# Antibody Fv mutations against a Chloroflexota glyoxalase

The target was a glyoxalase from Chloroflexota, or possibly one domain of it.

Target sequence: MTSTIKYITFDCHNPLLLAEFWSAVLEYETENWPVIDGATSKPRDGGVPHIAFIKVPEAKTAKNRLHLDIQPVDGAMESEVERLVELGATRIDVFNEPSETWTVMNDPEGNEFCVLKPRFAES

Starting Fv, numbered sequentially along each chain: VH: QVQLQESGPGLVKPSQTLSLTCSFSGFSLSTKEMGVGWIRQPSGKGLEWLAHIYYDDEKNYNPSLKSRLTISKDTSKNQVSLKITSVTAADTAVYFCAHQTKAIKPFRYWGQGTLVTVSS VL: DIQMTQSTSSLSASVGDRVTITCRASQSISTYLNWYQQKPGKAVKLLIYYTDTLQSGVPSRFSGSGSGTDYTLTISSLQQEDFATYFCQQHYSNALTFGQGTKLEIK

Predicted complex (target, then binder):
């Protein structure tokens, strides 16, 4: 008997804002959970995990110890970063290593995440 | 450094068609989520949304004006156009274009506006 | 269409004052509310989106709050550069609508 991850949950101030942001980033669907002051961003194919956002009274006071790393599906990392800024993300820093480059960003509520270089695909 | 600039005829006679162009830089309508909207402001009055168009050619119009409005884009030229048919003095206003995204919809960046006067 | 009402069309205040501008929707708009600033001869500027999220570069003296039908914009300590007209706008429906505006005049 085993388990799967069904939700990755963020505590936040504005669940609808974050759900709509992350749905636009990932091409997921937003679902409102009004009874518990929450929302989700979920894969359109019904897969898991979903990303959940739950309103809480406490503010973010420190860097998150967990963040998402996302990879552009089609296009350069730099173009994706610009798209995310227009959606409300903030560019924080760019890291260049001999074999790796990524950009650190904040979402609209300051949750840290990384944008990676696109993966080479073999056709 | 998103920038938008409106251009239009300045003066239009009643019953004619008003044509406006928004030229922009700092984003492309080939990029997912990107969009442009049109808003107008009669002298000394409030703001009225007219229409918007997104990267995927989805369009929405102000329902009270829909029969007179046509919005279109030219992605390769970074331009969005708006036409308003059968103009009257009530269409005299400053016309703005502004950048928005499809999912997160505030108009983040606006042009300076262009005045259009409808007069005989 | 969702009507947005800013009951105060004009407001006078002094530098340093706390100022509150109100906006009421004709139905619940689920926090889908933005605030804009317009100064004569300048491009319109987004201040706040989704009720209380500050746009990048907006000073922290601006804040927003509200839920359901009732929303407010607050300036905690008014500055000389804050005299302008302020508009609320809903994006709950695809038929986007603005409030009539509140002109803030500095004494």
């Amino acid at each position: 008997m085993t388990s799967t991850i069904k939700y990755i949950t963020f505590d936040c101030h504005n669940p609808l804002l974050l759900a709509e942001f992350w749905s636009a980033v990932l091409e997921y669907e937003t679902e409102n959970w009004p009874v518990i002051d929450g929302a989700t961003s979920k894969p359109r194919d019904g897969g898991v995990p979903h990303i959940a956002f739950i309103k809480v009274p406490e503010a973010k006071t420190a860097k998150n110890r967990l963040h998402l790393d996302i990879q552009p599906v089609d296009g350069a990392m730099e173009s994706e970063v610009e798209r995310l800024v227009e959606l409300g993300a903030t560019r924080i820093d760019v890291f260049n290593e001999p074999s790796e480059t990524w950009t650190v960003m904040n979402d609209p509520e300051g949750n840290e995440f990384c944008v990676l270089k696109p993966r080479f695909a073999e056709s | 450094q998103v920038q938008l600039q409106e251009s239009g005829p300045g003066l239009v006679k009643p019953s004619q068609t008003l044509s406006l162009t928004c030229s922009f830089s700092g984003f492309s309508l080939s990029t997912k989520e990107m969009g442009v909207g049109w808003i107008r402001q009669p002298s000394g009055k409030g703001l009225e949304w007219l229409a918007h168009i997104y990267y995927d050619d989805e369009k929405n119009y102000n329902p009270s004006l829909k029969s007179r409005l046509t919005i279109s884009k030219d992605t390769s030229k970074n331009q969005v156009s708006l036409k308003i048919t059968s103009v009257t003095a009530a269409d005299t206003a400053v016309y703005f274009c502004a950048h928005q995204t499809k999912a997160i919809k505030p108009f983040r960046y606006w042009g300076q506006g262009t005045l259009v006067t409808v007069s005989s | 269409d969702i009507q947005m009402t800013q009951s105060t069309s004009s407001l006078s205040a002094s530098v340093g004052d706390r100022v509150t501008i109100t906006c009421r929707a004709s139905q619940s708009i689920s926090t889908y509310l933005n605030w804009y600033q317009q100064k004569p001869g300048k491009a319109v500027k987004l201040l706040i989106y989704y009720t209380d999220t500050l746009q990048s570069g907006v000073p922290s003296r601006f804040s927003g709050s509200g839920s359901g039908t009732d929303y407010t914009l607050t300036i905690s300590s008014l500055q000389q550069e804050d005299f302008a007209t302020y508009f609320c706008q809903q994006h709950y429906s695809n038929a986007l609508t603005f409030g009539q505006g509140t002109k803030l005049e500095i004494k």

Every structure here was computed, and every effect on binding comes from a calculated interface score rather than an experiment.

## Heavy-chain M34S

M34S, in CDR-H1, was predicted to diminish binding sharply. Methionine had rested against target Arg83 and Glu86, and with serine the model found no reliable binding arrangement. Serine was probably too short to cover the hydrocarbon stems of these charged helix residues.

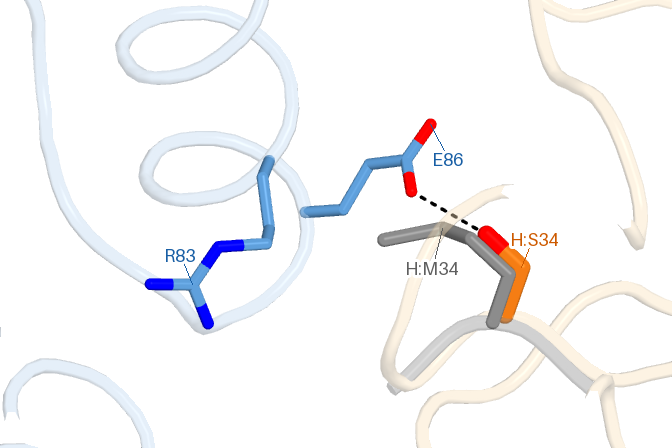
Heavy-chain M34S beside target Arg83 and Glu86, with the old side chain gray, the new one orange and target residues blue. Here and below, any dashes link polar atoms that lie close in one sampled model; some don't hold up in repeat predictions, and the text doesn't count them.

## Heavy-chain A103W

The design with A103W in CDR-H3 was far inferior by the score. Alanine had only grazed target Glu20 and Ala24, and the mutant could not be placed with confidence. There may have been no room for an indole ring so near the helix.

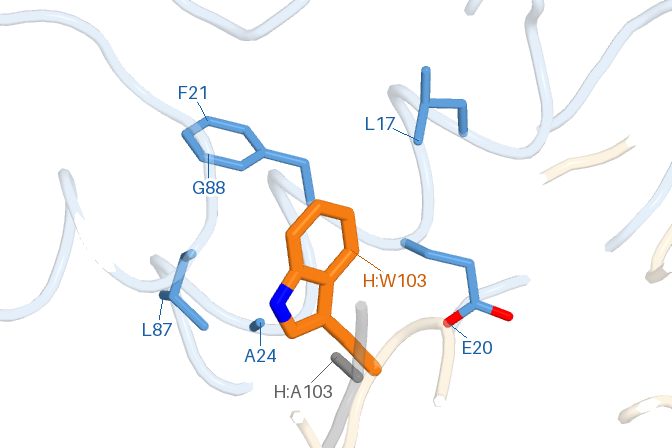
Heavy-chain A103W with target Leu17, Glu20, Phe21, Ala24, Leu87 and Gly88.

## Heavy-chain R108H

R108H, also in CDR-H3, was expected to reduce affinity greatly. Arginine had hydrogen-bonded to the backbone of target Glu86 and Leu87, whereas histidine gave no convincing complex. Backbone carbonyls at a helix end suit a long, positive donor, and histidine probably lacked the reach and charge.

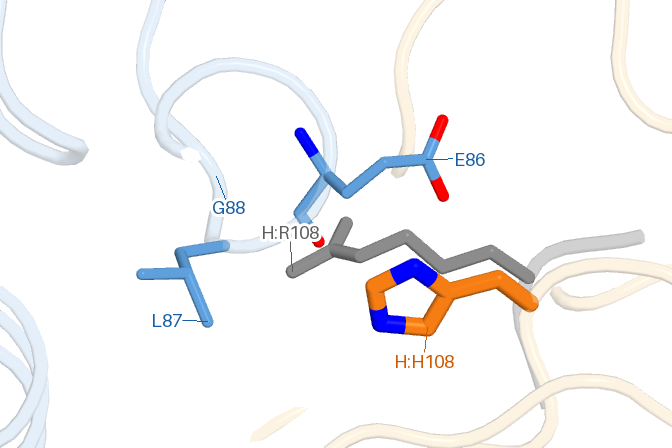
Heavy-chain R108H with target Glu86, Leu87 and Gly88.

## Light-chain Y50S

By the model, Y50S in CDR-L2 made the Fv much less likely to bind. Tyrosine had lain against target Asn14, Leu17 and Glu20, with a hydrogen bond to Glu20 and a backbone hydrogen bond to Asn14. Serine left the docking uncertain, suggesting that a small hydroxyl-bearing side chain could not replace the ring.

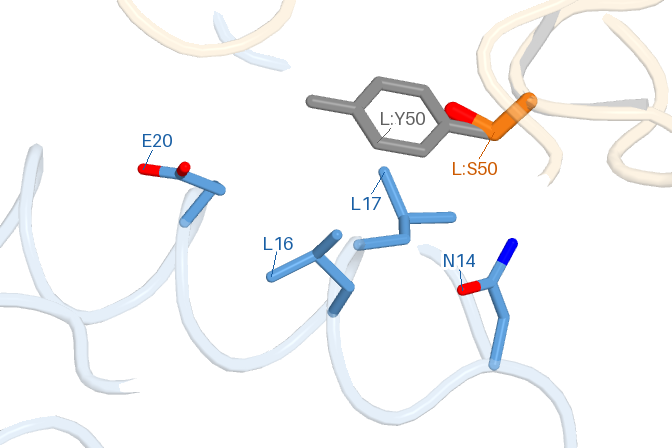
Light-chain Y50S with target Asn14, Leu16, Leu17 and Glu20.

## Heavy-chain K32Q

A large loss of affinity was predicted for K32Q in CDR-H1. Lysine had formed a salt bridge with Glu27 in a target loop, and no dependable complex emerged with glutamine. Since glutamine is polar and fairly long but neutral, the missing charge was the likely cause.

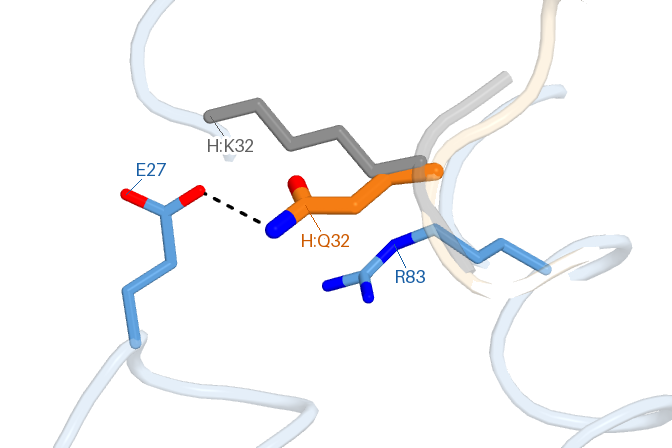
Heavy-chain K32Q with target Glu27 and Arg83.

## Heavy-chain E33V, M34W and H99K

Combining E33V and M34W in CDR-H1 with H99K in CDR-H3 gave a far inferior design by the score, so the starting Fv remained the parent sequence. Heavy-chain Glu33 had contacted target Ala24 and Leu87, Met34 had covered target Arg83 and Glu86, and His99 had hydrogen-bonded to that same glutamate. The model could not settle on a placement for the mutant. Reshaping this cluster may have spoiled its fit, but no single mutation could be blamed.

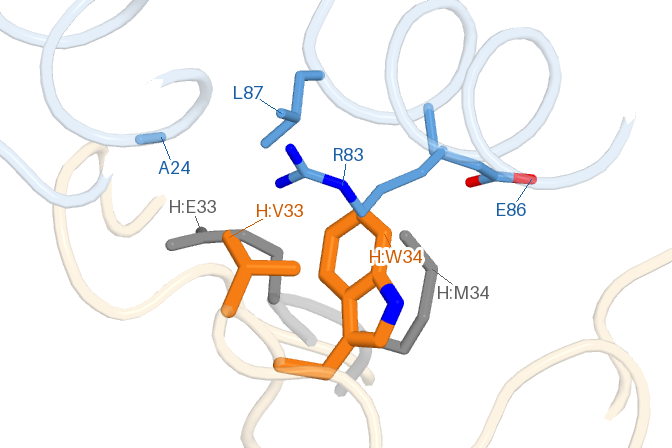
Heavy-chain E33V and M34W with target Ala24, Arg83, Glu86 and Leu87.

## Light-chain Y32I

Y32I, in CDR-L1, was expected to enhance affinity, and this design became the parent sequence. Tyrosine had touched target Leu16 and Glu20, hydrogen-bonding to the latter. Isoleucine kept only the Leu16 contact, and light-chain Tyr50 also lost its packing and hydrogen bond with target Glu20.

Lost contacts alone did not explain the gain. An aliphatic side chain may have suited the leucine, and hydrogen bonds to an exposed carboxylate often earn little because water competes for it.

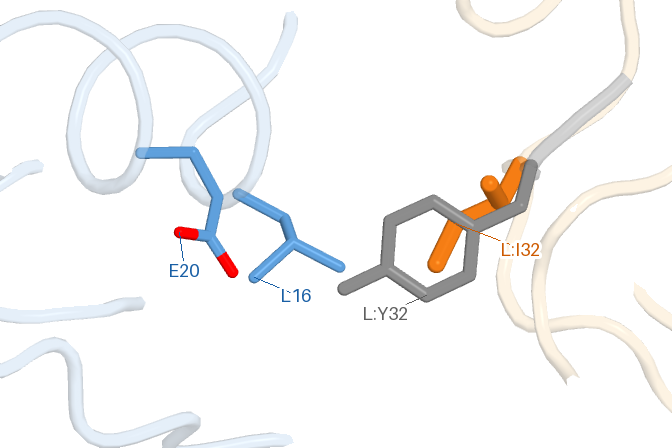
Light-chain Y32I with target Leu16 and Glu20.

## Light-chain T53V

T53V, in CDR-L2, left predicted binding essentially unchanged and was not kept. Valine met target Leu17 as the similarly shaped threonine had, suggesting that the hydroxyl mattered little. Elsewhere, heavy-chain Ala103 gained contact with target Glu20, while light-chain Tyr50 lost contact with target Leu16.

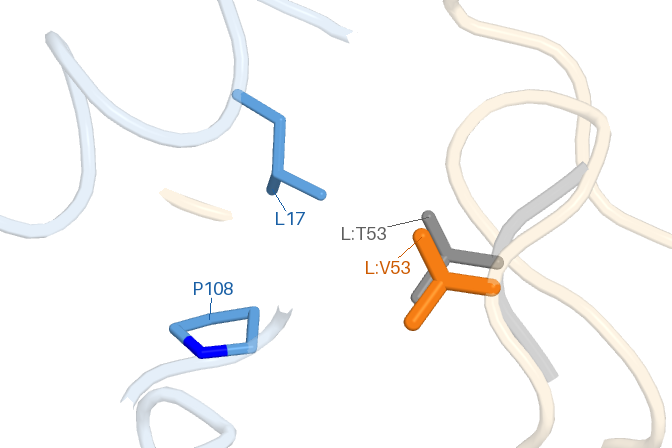
Light-chain T53V with target Leu17 and Pro108.

## Light-chain Y50W

The CDR-L2 mutation Y50W was predicted to boost binding and joined Y32I in the parent sequence. Tryptophan stayed against target Leu16 and Leu17 but gave up tyrosine's packing and backbone hydrogen bond with Asn14. Hydrogen bonds from heavy-chain His99 to target Glu86 and from heavy-chain Arg108 to the target Leu87 backbone also disappeared, as did light-chain Ile32's contact with target Leu16.

The broader ring may have covered the leucines well enough to outweigh these losses. That inference would also fit the poor result with serine.

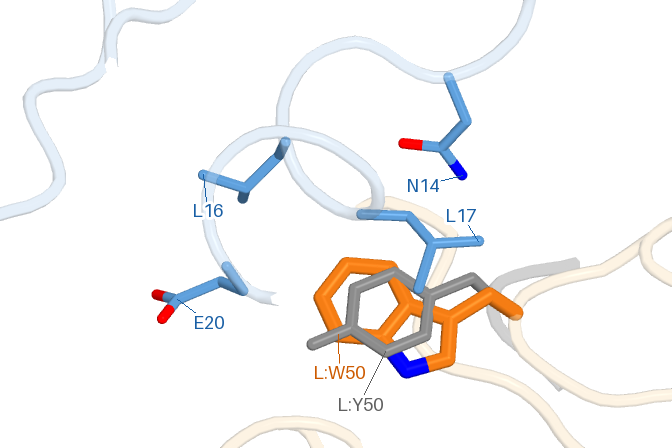
Light-chain Y50W with target Asn14, Leu16, Leu17 and Glu20.

## Light-chain Y49V

With the framework mutation Y49V, the Fv was far less likely to bind, by the model. Tyrosine had leaned on target Leu17, and valine yielded no trustworthy complex. A short, branched side chain probably could not reach the leucine.

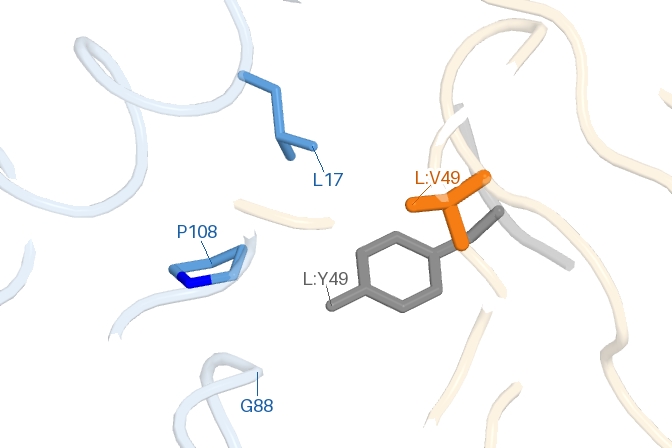
Light-chain Y49V with target Leu17, Gly88 and Pro108.

## Heavy-chain Y109M

Y109M, in CDR-H3, scored about level with the parent sequence and was set aside. Tyrosine had only brushed target Glu86, and methionine made no consistent target contact. Heavy-chain His99 regained its hydrogen bond to target Glu86, without evident benefit.

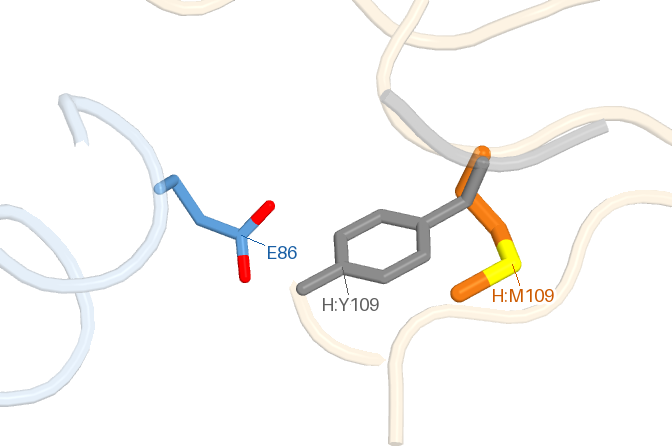
Heavy-chain Y109M with target Glu86.

## Heavy-chain M34E

Affinity was expected to fall steeply with M34E in CDR-H1. Where methionine had packed against target Arg83 and Glu86, the new carboxylate sat close to that of Glu86. Repulsion between like charges probably outweighed any attraction to the arginine.

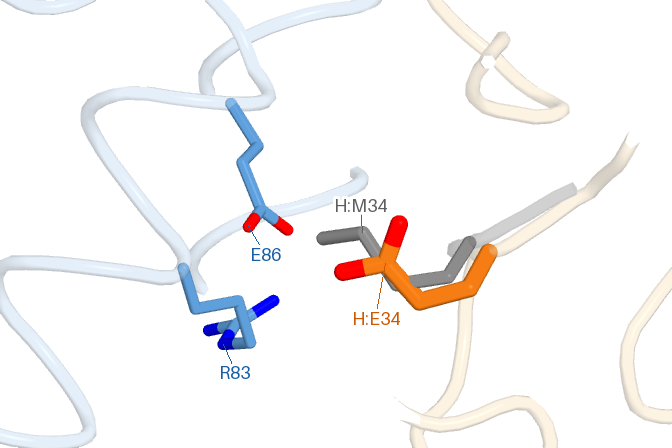
Heavy-chain M34E with target Arg83 and Glu86.

## Heavy-chain R108I with light-chain Y49W and T53A

Together, heavy-chain R108I and light-chain Y49W and T53A were predicted to diminish binding greatly. In CDR-H3, isoleucine lost arginine's hydrogen bond to the target Glu86 backbone and scarcely reached that residue. Light-chain Trp49 kept the contact with target Leu17 and added Gly88 and Pro108, while light-chain Ala53 lost threonine's hold on target Leu17 and Pro108.

The Fv shifted, and heavy-chain His99 no longer packed against target Glu86, nor heavy-chain Ile104 against target Leu17 and Glu20. The added contacts evidently did not compensate, though the mutations' separate effects were unresolved.

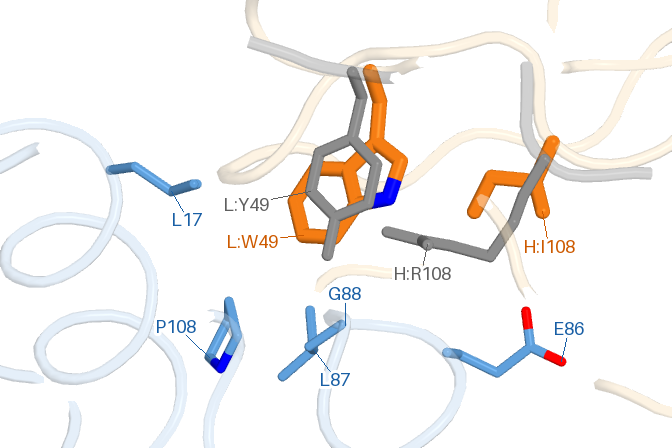
Light-chain Y49W and heavy-chain R108I with target Leu17, Glu86, Leu87, Gly88 and Pro108.

## Heavy-chain Y109M with light-chain S30G and I32M

The design joining heavy-chain Y109M with S30G and I32M in CDR-L1 was superior by the score and was carried forward. Heavy-chain Met109 made no lasting target contact, nor did light-chain position 30 before or after. Light-chain Met32 just reached target Leu16, which isoleucine had ceased to touch.

Elsewhere, light-chain Thr31 gained contact with target Asn14, and heavy-chain His99 and Arg108 recovered their hydrogen bonds to target Glu86 and the Leu87 backbone, respectively. Y109M alone had restored the His99 bond without improving the score, so the gain probably required one or both light-chain mutations, perhaps through a resettling of CDR-L1.

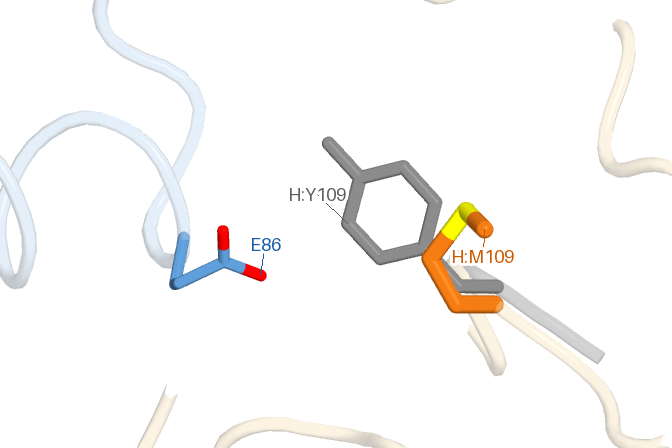
Heavy-chain Y109M, from the combined design, with target Glu86.

## Heavy-chain Y109M with light-chain S30G, Y32M and Y50W

The best design carried these four mutations relative to the starting Fv. It was far superior to the start by the score, and its interface was modelled with confidence.

Final sequence: VH: QVQLQESGPGLVKPSQTLSLTCSFSGFSLSTKEMGVGWIRQPSGKGLEWLAHIYYDDEKNYNPSLKSRLTISKDTSKNQVSLKITSVTAADTAVYFCAHQTKAIKPFRMWGQGTLVTVSS VL: DIQMTQSTSSLSASVGDRVTITCRASQSIGTMLNWYQQKPGKAVKLLIYWTDTLQSGVPSRFSGSGSGTDYTLTISSLQQEDFATYFCQQHYSNALTFGQGTKLEIK

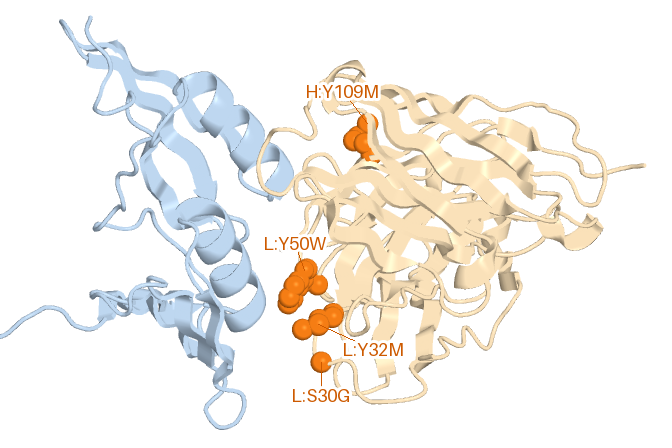
The whole final complex, with the target pale blue, the binder pale orange and side chains that differ from the start as orange spheres.

## What the predictions favored

Around target Leu16 and Leu17, the predictions favored broad nonpolar cover: tyrosine at light-chain 49 and tryptophan at 50. Heavy-chain Ile104, never varied, spanned target Leu17, Glu20, Phe21 and Leu87. Light-chain 53 accepted threonine or valine. Light-chain 32 did better with isoleucine than tyrosine, while methionine was tested only in combination. Light-chain hydrogen bonds to target Glu20 appeared dispensable.

On the heavy chain, the predictions favored a positive Lys32 opposite target Glu27, a long, neutral Met34 across target Arg83 and Glu86, and Arg108 as a donor to the backbone of target Glu86 and Leu87.

The changes to avoid, by the model, were small side chains at light-chain 49 or 50, a small or acidic residue at heavy-chain 34, great bulk at heavy-chain 103, and loss of the long, positive side chains at heavy-chain 32 and 108.